# Side-chain swaps in a nanobody directed at the toxin RelE

Target, the addiction module toxin RelE: MIEYSDNFLKEAKKLSKKYKLLKTDLKQAVNEILDNQDLGVYLGCDLYKKRVKNSSIPTGKSGGFRIIIYKQVEEKIILISIYSKNDKESLTDEELSELVNLHFNK

Starting binder, a 125-residue nanobody (VHH): EVQLVESGGGVVQPGRSLRLSCAASGFTFRYSTMHWVRQAPGKGLEWIGNINQIKDSAYNPSLKSLVTISRDDSTNTLYLQMNSLRAEDTAIYYCARSGGIIPPDGPDFDDLVSWGKGTLVTVSS

Here is the predicted structure of the unmutated complex.
């Protein structure tokens, strides 16, 4: 079972207003995580960054999504953040730490 | 062990209101998307609506004016408020949990990974 942070859902809600196929793209990404254990690139500190196709933009155009995933060994998978590459390149280590702490401390 | 236990069903007269409850245990209710689904006698499953962890709700358009879904995260309880009940609202009402992001027009029922046993609502004079 995958868990979603409040921040992830708020970000996804905002993106879905601009990108109408977002929920379809997320369903595919979640299936890849669950079926294939495909968490993307390890960032350290139990964090991963997964590339997700943005079906709402033309093929080959920049602007795919990135999902930040938190997973400790033998623990649940938590989706912490989602953003479009059109909006930002990456999250800083400080931003990542803050998002993780916000989820667990609330 | 995941458990979803519906309550509040019974026989009710047309025109009355009824609130169903679903007590949840064995998972982190706070971070779950929860659904109500019903099945009338001799018919297939009908999705009523859902509510996610940030309390955004979506409803079956045919039922939207008649139902309200709410949640109490302090008691791990999901609610369905039904108003102006009609004979066609007679059904078994199920509480369910999804495992993923759900489109606005409702889940694929295979995406509902946990189900209660249901509570029967009979709307009869």

The site on RelE was largely helical and rich in lysine. It took in Asp6, Leu9, Lys10, Ala12, Lys13, Ser16, Leu22, Lys23, Leu26, Lys27 and His103, bordered by Glu3 and Tyr4 on a strand and by loop residues including Lys106. Residues are numbered sequentially along each chain, without an antibody numbering scheme.

All structures and binding changes were computed predictions, and none was measured. Each step was made on the best design so far, called the incumbent, and compared with it.

## CDR3 and the CDR1 edge

Step 1 changed Pro104 to Met in CDR3, where the proline had only grazed target Lys23. The variant was predicted to bind the target better and became the incumbent. Met104 lay against Lys23, and nearby contacts rearranged: binder Ile101 left target Tyr4 and Lys23 for Lys27, binder Ile102 met target Leu26, and binder Val113 parted from target Met1. The longer side chain may have helped by covering the hydrocarbon stem of the lysine.

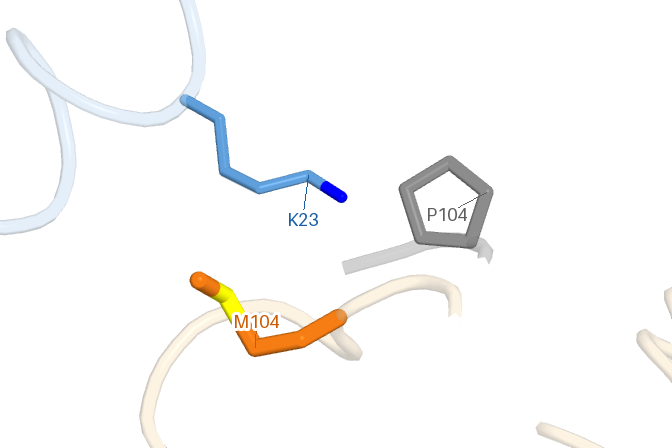
Pro104 to Met beside target Lys23, with the old binder laid onto the new pose, the old side chain gray, the new one orange and the target blue. Throughout, dashed lines are the polar contacts of just the one model drawn; the text goes by what most predictions agree on, which may be fewer bonds.

Step 2 changed Arg30 to Trp in CDR1. The arginine had formed a salt bridge with target Asp6 while lying near the like charge of target Lys106. The computed verdict was a severely impaired binder, and the swap was dropped. Trp30 rested against Lys106 but did not pair with Asp6, suggesting that the salt bridge was worth more than relief from the repulsion.

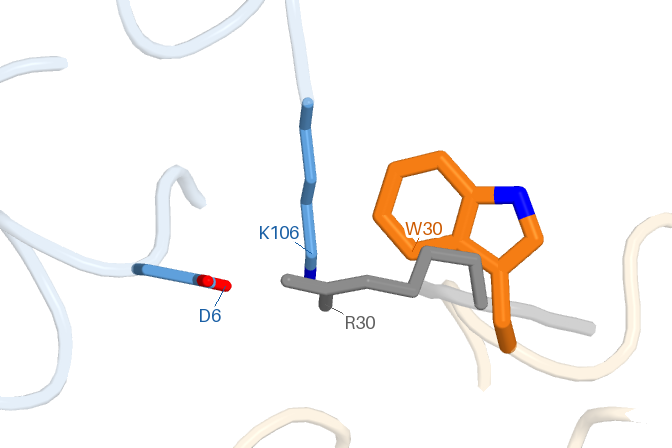
Arg30 to Trp, with target Asp6 and Lys106.

Step 3 changed Ile101 to Phe in CDR3, replacing a side chain that leaned on target Lys27. This yielded a binder expected to grip about as firmly as the incumbent, which stayed in place. Phe101 made a backbone hydrogen bond to target Tyr4. Such a bond requires no aromatic ring, and the larger side chain apparently added little in this setting.

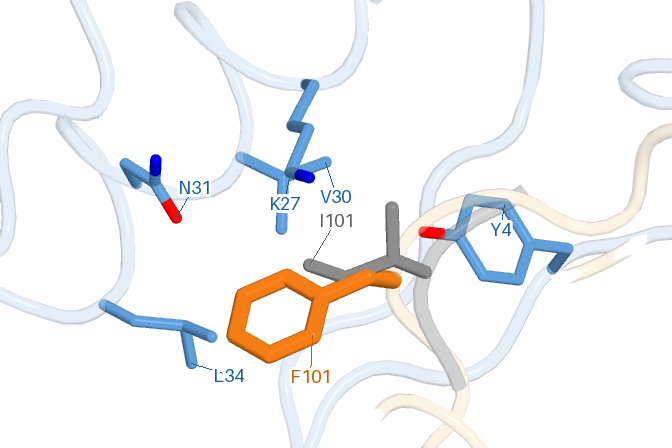
Ile101 to Phe, with target Tyr4, Lys27, Val30, Asn31 and Leu34.

## CDR2 along the Asp6 to Lys13 stretch of RelE

Step 4 changed Asp56 to Ile. The aspartate had sat against target Lys13 and formed a salt bridge with it. The variant was a far weaker predicted binder than the incumbent and was discarded. It could not be placed reliably on the target, so its contacts were unknown, but losing the charged partner of Lys13 was a plausible cause.

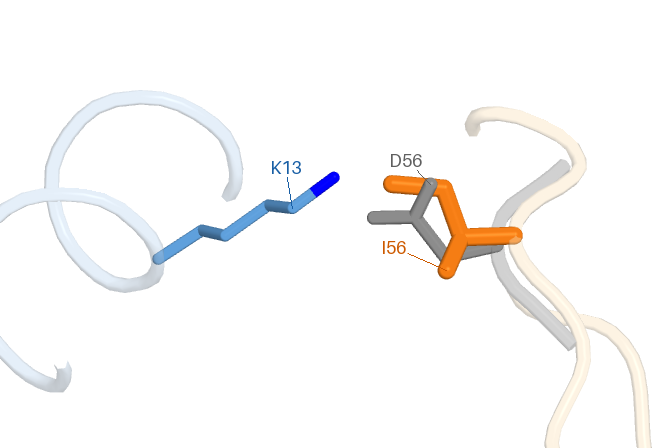
Asp56 to Ile near target Lys13, with the variant laid onto the earlier design's pose.

Step 5 changed Ile54 to Asp, at a position nestled against target Asp6, Leu9 and Lys10. The modelled effect on binding was strongly unfavorable, and Ile54 was kept. No dependable pose emerged. Aspartate probably removed nonpolar cover from Leu9 while bringing a negative charge close to that of Asp6.

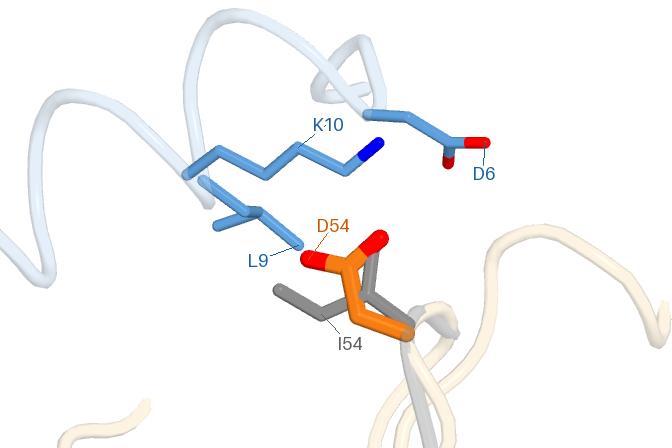
Ile54 to Asp, laid onto the earlier design's pose, with target Asp6, Leu9 and Lys10.

## Contacts near the ends of the RelE chain

Step 6 combined Tyr31 to Gln in CDR1 with Gly100 to Asp and Pro103 to Lys in CDR3. Tyr31 had contacted target Glu3 and His103 and hydrogen-bonded to the His103 backbone. The Gly100 backbone had bonded to target Tyr4, and Pro103 had brushed target Leu9. The variant was predicted to bind much worse, and none of the swaps was retained. Its pose was too uncertain to interpret. Lost aromatic packing, an altered loop shape or the new charges could each have contributed.

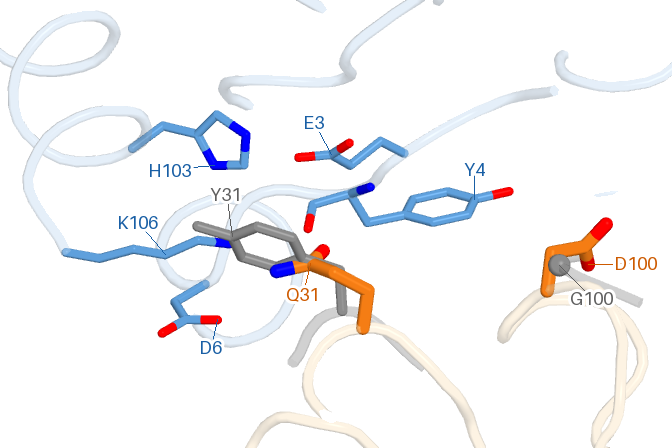
Tyr31 to Gln and Gly100 to Asp, with target Glu3, Tyr4, Asp6, His103 and Lys106.

Step 7 changed Arg30 to His, again replacing the arginine that paired with target Asp6 near target Lys106. The predicted verdict was an impaired binder, and Arg30 remained. His30 hydrogen-bonded to both target residues, while binder Ile101 lost its contact with target Lys27. A mostly neutral histidine seemed only a partial substitute for the salt bridge, consistent with a smaller penalty than that of tryptophan.

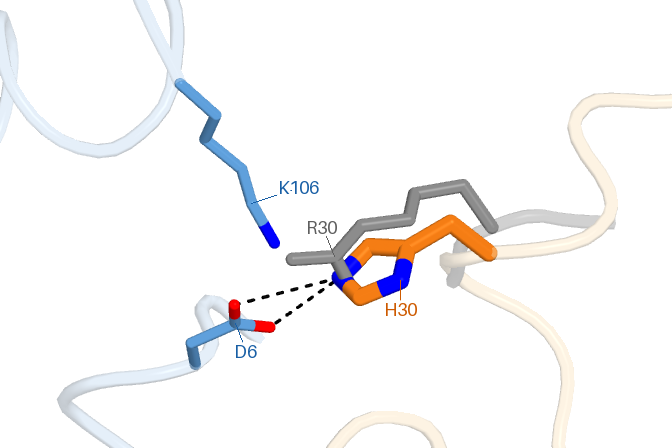
Arg30 to His, with target Asp6 and Lys106.

## CDR2 and CDR3 across the helical face

Step 8 combined Asn52 to Asp and Ala58 to Tyr in CDR2 with Ile101 to Phe in CDR3. Neither Asn52 nor Ala58 had held a steady target contact, and Ile101 had rested on target Lys27. The swaps yielded a binder predicted to grip more firmly than the incumbent, and all three were carried forward.

Asp52 formed a salt bridge with target Lys13 and touched Leu9, whereas Tyr58 had no consistent partner in this model. Phe101 settled among target Leu9, Ala12, Lys13, Ser16, Lys23 and Leu26, whose aliphatic groups offered a suitable bed for a ring. Target Lys23 gained packing from binder Pro103 and a salt bridge from binder Asp111 but lost binder Met104, and binder Ile102 left target Leu26. Because Phe101 alone had made little difference in step 3, the gain probably required at least one CDR2 swap, either for its own sake or in concert with the ring.

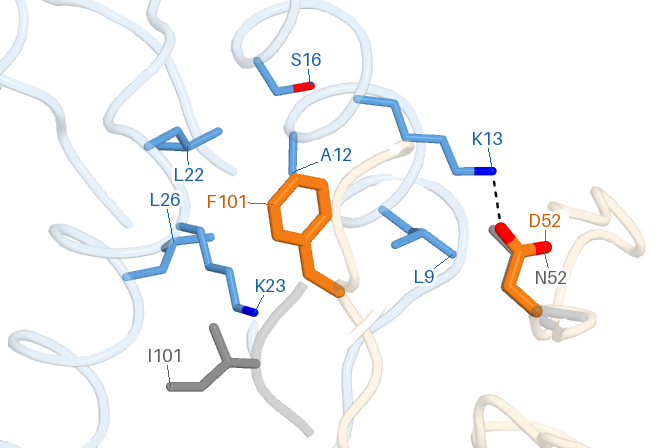
Ile101 to Phe and Asn52 to Asp, with the old binder laid onto the new pose, among target Leu9, Ala12, Lys13, Ser16, Leu22, Lys23 and Leu26.

Step 9 changed Met104 to Pro, restoring the starting residue where the methionine no longer had a steady target contact. The variant was a stronger predicted binder than the incumbent and replaced it. Pro104 only skimmed target Ser16, so direct contacts did not explain the gain. Proline may have steadied the loop in its new arrangement. Read alongside step 1, the result indicated that the preferred residue here depended on the rest of the interface.

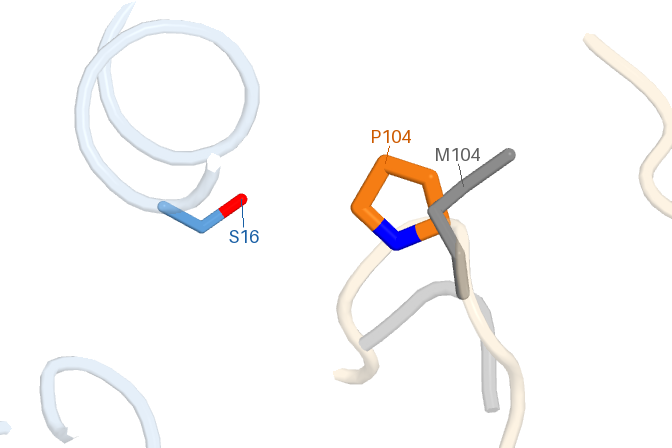
Met104 to Pro, with target Ser16.

Step 10 changed Gly100 to Met, where the glycine had made slight contact with target Tyr4. The computed effect on binding was highly unfavorable, and the incumbent stood. Met100 reached target Lys27, Val30 and Asn31 in a shifted pose. Binder Asp52 abandoned target Leu9 and Lys13 for Lys23, and binder Tyr31 lost target His103 while gaining Tyr4. Making room for a side chain appeared to pull the nanobody out of register.

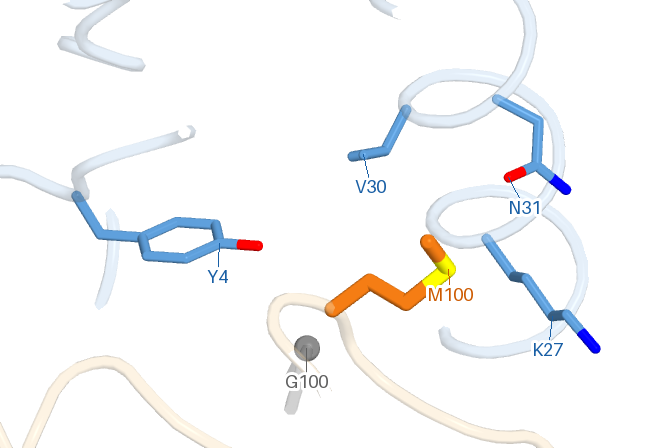
Gly100 to Met, with target Tyr4, Lys27, Val30 and Asn31.

Step 11 changed Gln53 to Leu in CDR2. The glutamine had hydrogen-bonded to target Asp6 and the backbone of target Tyr4, and had lain against Leu9. The variant was expected to bind far worse and was set aside. Leu53 still touched Asp6 and Leu9, but its side chain could form no hydrogen bonds. As the two residues are similar in size, the missing amide was the likely cause.

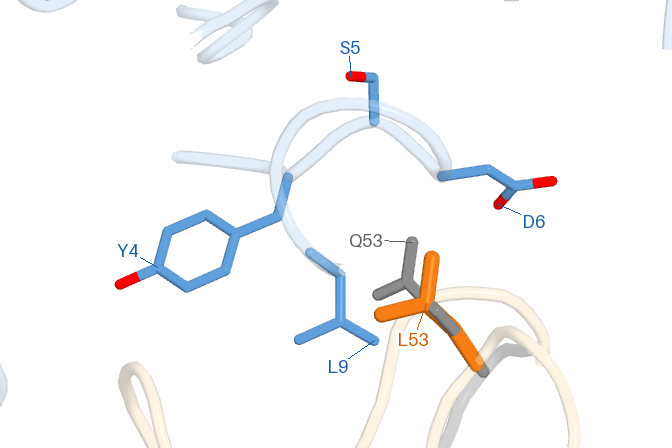
Gln53 to Leu, with target Tyr4, Ser5, Asp6 and Leu9.

Step 12 combined Asp56 to Leu, Tyr58 to Asp and Phe101 to Asn. In the incumbent, target Lys13 received a salt bridge from Asp56 and, by this stage, a hydrogen bond from Tyr58. Phe101 occupied its bed on the helical face and also touched target Tyr4. The modelled verdict was a greatly impaired binder, and the swaps were rejected. No trustworthy pose was obtained. Stripping partners from Lys13 and removing the ring were both plausible costs, but their shares could not be separated.

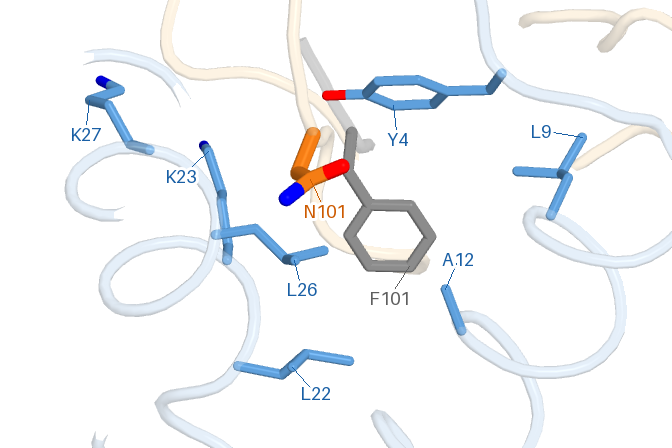
Phe101 to Asn, laid onto the earlier design's pose, with target Tyr4, Leu9, Ala12, Leu22, Lys23, Leu26 and Lys27.

## CDR3 around Lys23 and Lys27 of RelE

Step 13 changed Asp108 to Lys, reversing the charge of a residue that had formed a salt bridge with target Lys23. The resulting binder was predicted to grip less firmly than the incumbent and was not kept. Lys108 found no stable partner, and the pose moved, with binder Asp52 switching from target Leu9 and Lys13 to Lys23. The target lysine probably favored an acidic neighbor in this part of CDR3.

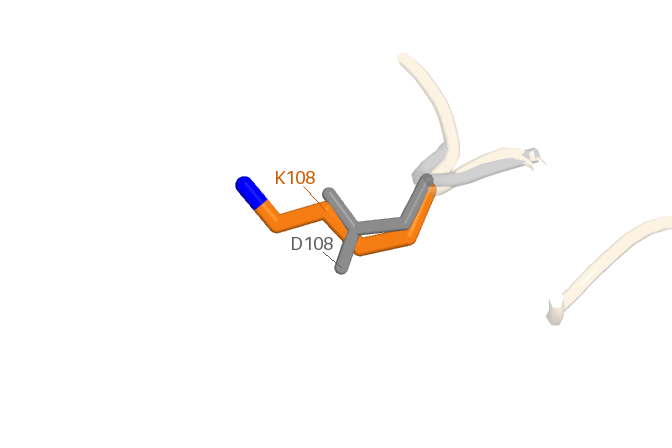
Asp108 to Lys, with the old binder laid onto the new pose and no target residue near enough to be drawn.

Step 14 changed Pro104 to Asn, where the proline had lightly touched target Ser16. The variant was a much weaker computed binder than the incumbent, so Pro104 stayed. Asn104 made only glancing contact with target Lys20 and Lys23, and the nanobody shifted, separating its Asp52 from target Leu9 and Lys13 and its Tyr31 from target His103. As in step 9, proline seemed to matter in this background through the shape of the loop.

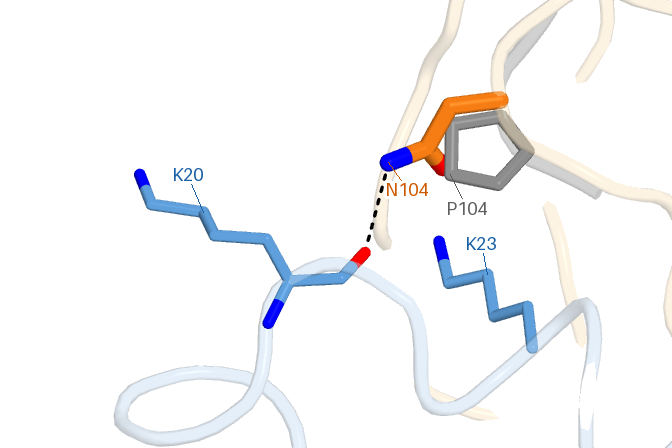
Pro104 to Asn near target Lys20 and Lys23, with the old binder laid onto the new pose.

Step 15 changed Gly100 to Phe, at the position that grazed target Tyr4. The swap was predicted to be very unfavorable for binding and was dropped. Phe100 lay on target Lys27 and Val30 in a displaced pose, where binder Asp52 lost target Leu9 and Lys13 and binder Gln53 lost its bond to the Tyr4 backbone. As with methionine, new nonpolar contacts apparently failed to repay the disturbance to CDR2.

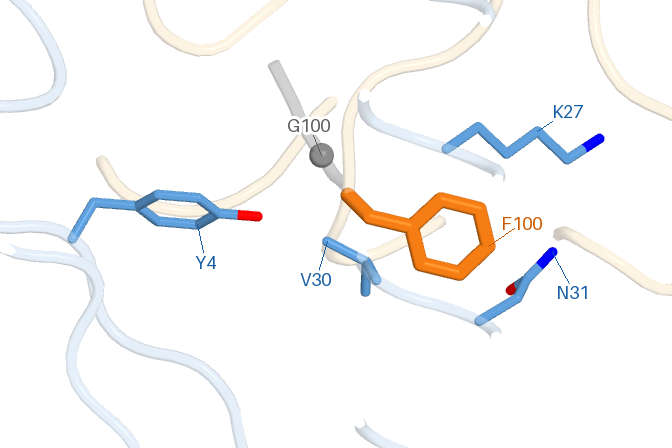
Gly100 to Phe, with target Tyr4, Lys27, Val30 and Asn31.

Step 16 changed Asp111 to Trp, replacing another salt-bridge partner of target Lys23. The variant was modelled as binding far worse, and Asp111 was retained. Trp111 leaned on target Lys27 instead, while target Lys13 gained contact with binder Ile54 and lost its hydrogen bond to binder Tyr58. Aromatic packing on one lysine seemed a poor exchange for charge pairing with another.

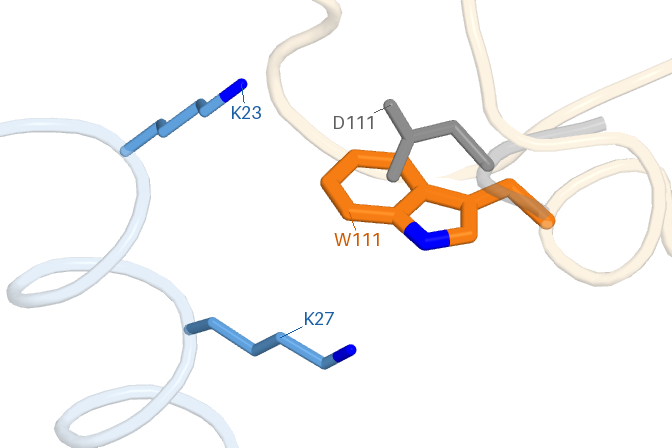
Asp111 to Trp, with target Lys23 and Lys27.

## The aliphatic contact in CDR2 and the flank of CDR3

Step 17 changed Ile54 to Leu, where the isoleucine had fitted against target Asp6, Leu9 and Lys10. This gave a binder expected to hold about as firmly as the incumbent, which was left unchanged. Leu54 contacted the same residues, suggesting that this patch accepted an aliphatic side chain with either branching pattern.

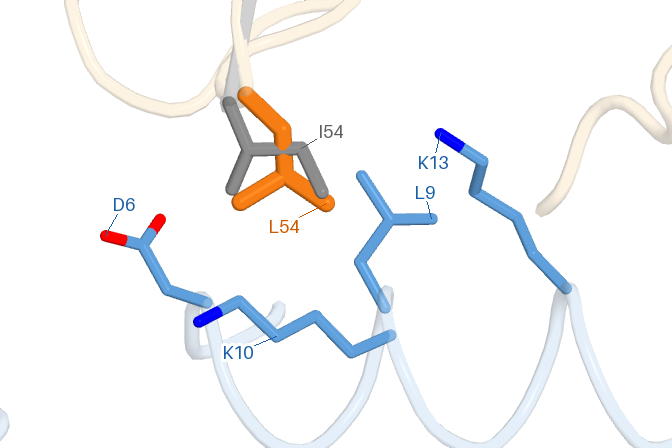
Ile54 to Leu, with target Asp6, Leu9, Lys10 and Lys13.

Step 18 changed Asp110 to Asn, at a CDR3 position with no persistent target contact. In predicted binding the variant was essentially no different from the incumbent, and it was not adopted. Asn110 likewise found no partner. The contrast with binder Asp108 and Asp111 suggested that the placement of a negative charge mattered more than the loop's net charge, although this swap was also milder than those.

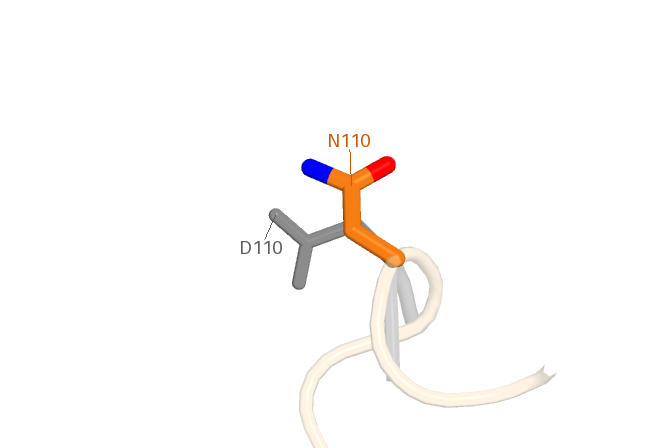
Asp110 to Asn, with no target residue near enough to be drawn.

Step 19 changed Ile54 to Asp, repeating step 5 on the newer incumbent, in which Ile54 still met target Asp6, Leu9 and Lys10. The computed effect on binding was strongly unfavorable, and the swap was discarded. The variant again lacked a reliable pose. The contacts acquired in between apparently could not compensate for an acid at this nonpolar contact.

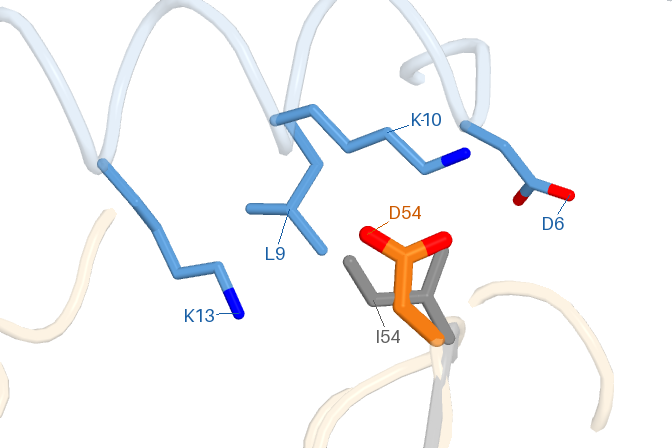
Ile54 to Asp, laid onto the earlier design's pose, with target Asp6, Leu9, Lys10 and Lys13.

## The interface as a whole

The best design overall was the one from step 9: EVQLVESGGGVVQPGRSLRLSCAASGFTFRYSTMHWVRQAPGKGLEWIGNIDQIKDSYYNPSLKSLVTISRDDSTNTLYLQMNSLRAEDTAIYYCARSGGFIPPDGPDFDDLVSWGKGTLVTVSS

It differed from the start by Asn52 to Asp, Ala58 to Tyr and Ile101 to Phe, position 104 having returned to proline. It was predicted to bind far better than the starting nanobody, and its interface was modelled with confidence.

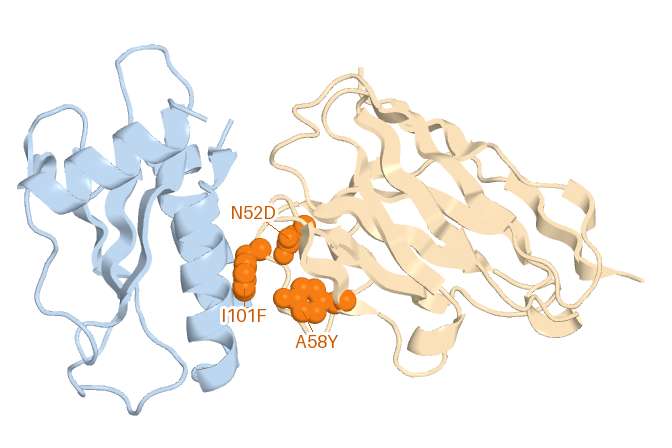
The whole final complex, with RelE pale blue, the nanobody pale orange and the side chains that differ from the start shown as orange spheres.

The predictions favored a nonpolar center surrounded by well-placed polar partners. At the center, binder Phe101 lay between target Leu9 and Leu26, an arrangement that arrived together with the CDR2 swaps, and binder position 54 took Ile or Leu. Around it, target Lys13 was met by binder Asp52, Asp56 and Tyr58, and target Lys23 by binder Asp108, Asp111 and Pro103. Target Asp6 was best served by the charge of binder Arg30 and the amide of binder Gln53. Binder Tyr31 covered target Glu3 and His103, although positions 31, 52, 58 and 103 of the binder were never varied alone.

The predictions also favored Gly100 and, in the final arrangement, Pro104, binder residues that hardly touched RelE but probably preserved the fit of CDR3. They disfavored bulk at position 100, an acid at position 54, a positive charge at position 108, and hydrophobic replacements for the salt bridges and hydrogen bonds at positions 30, 53, 56 and 111.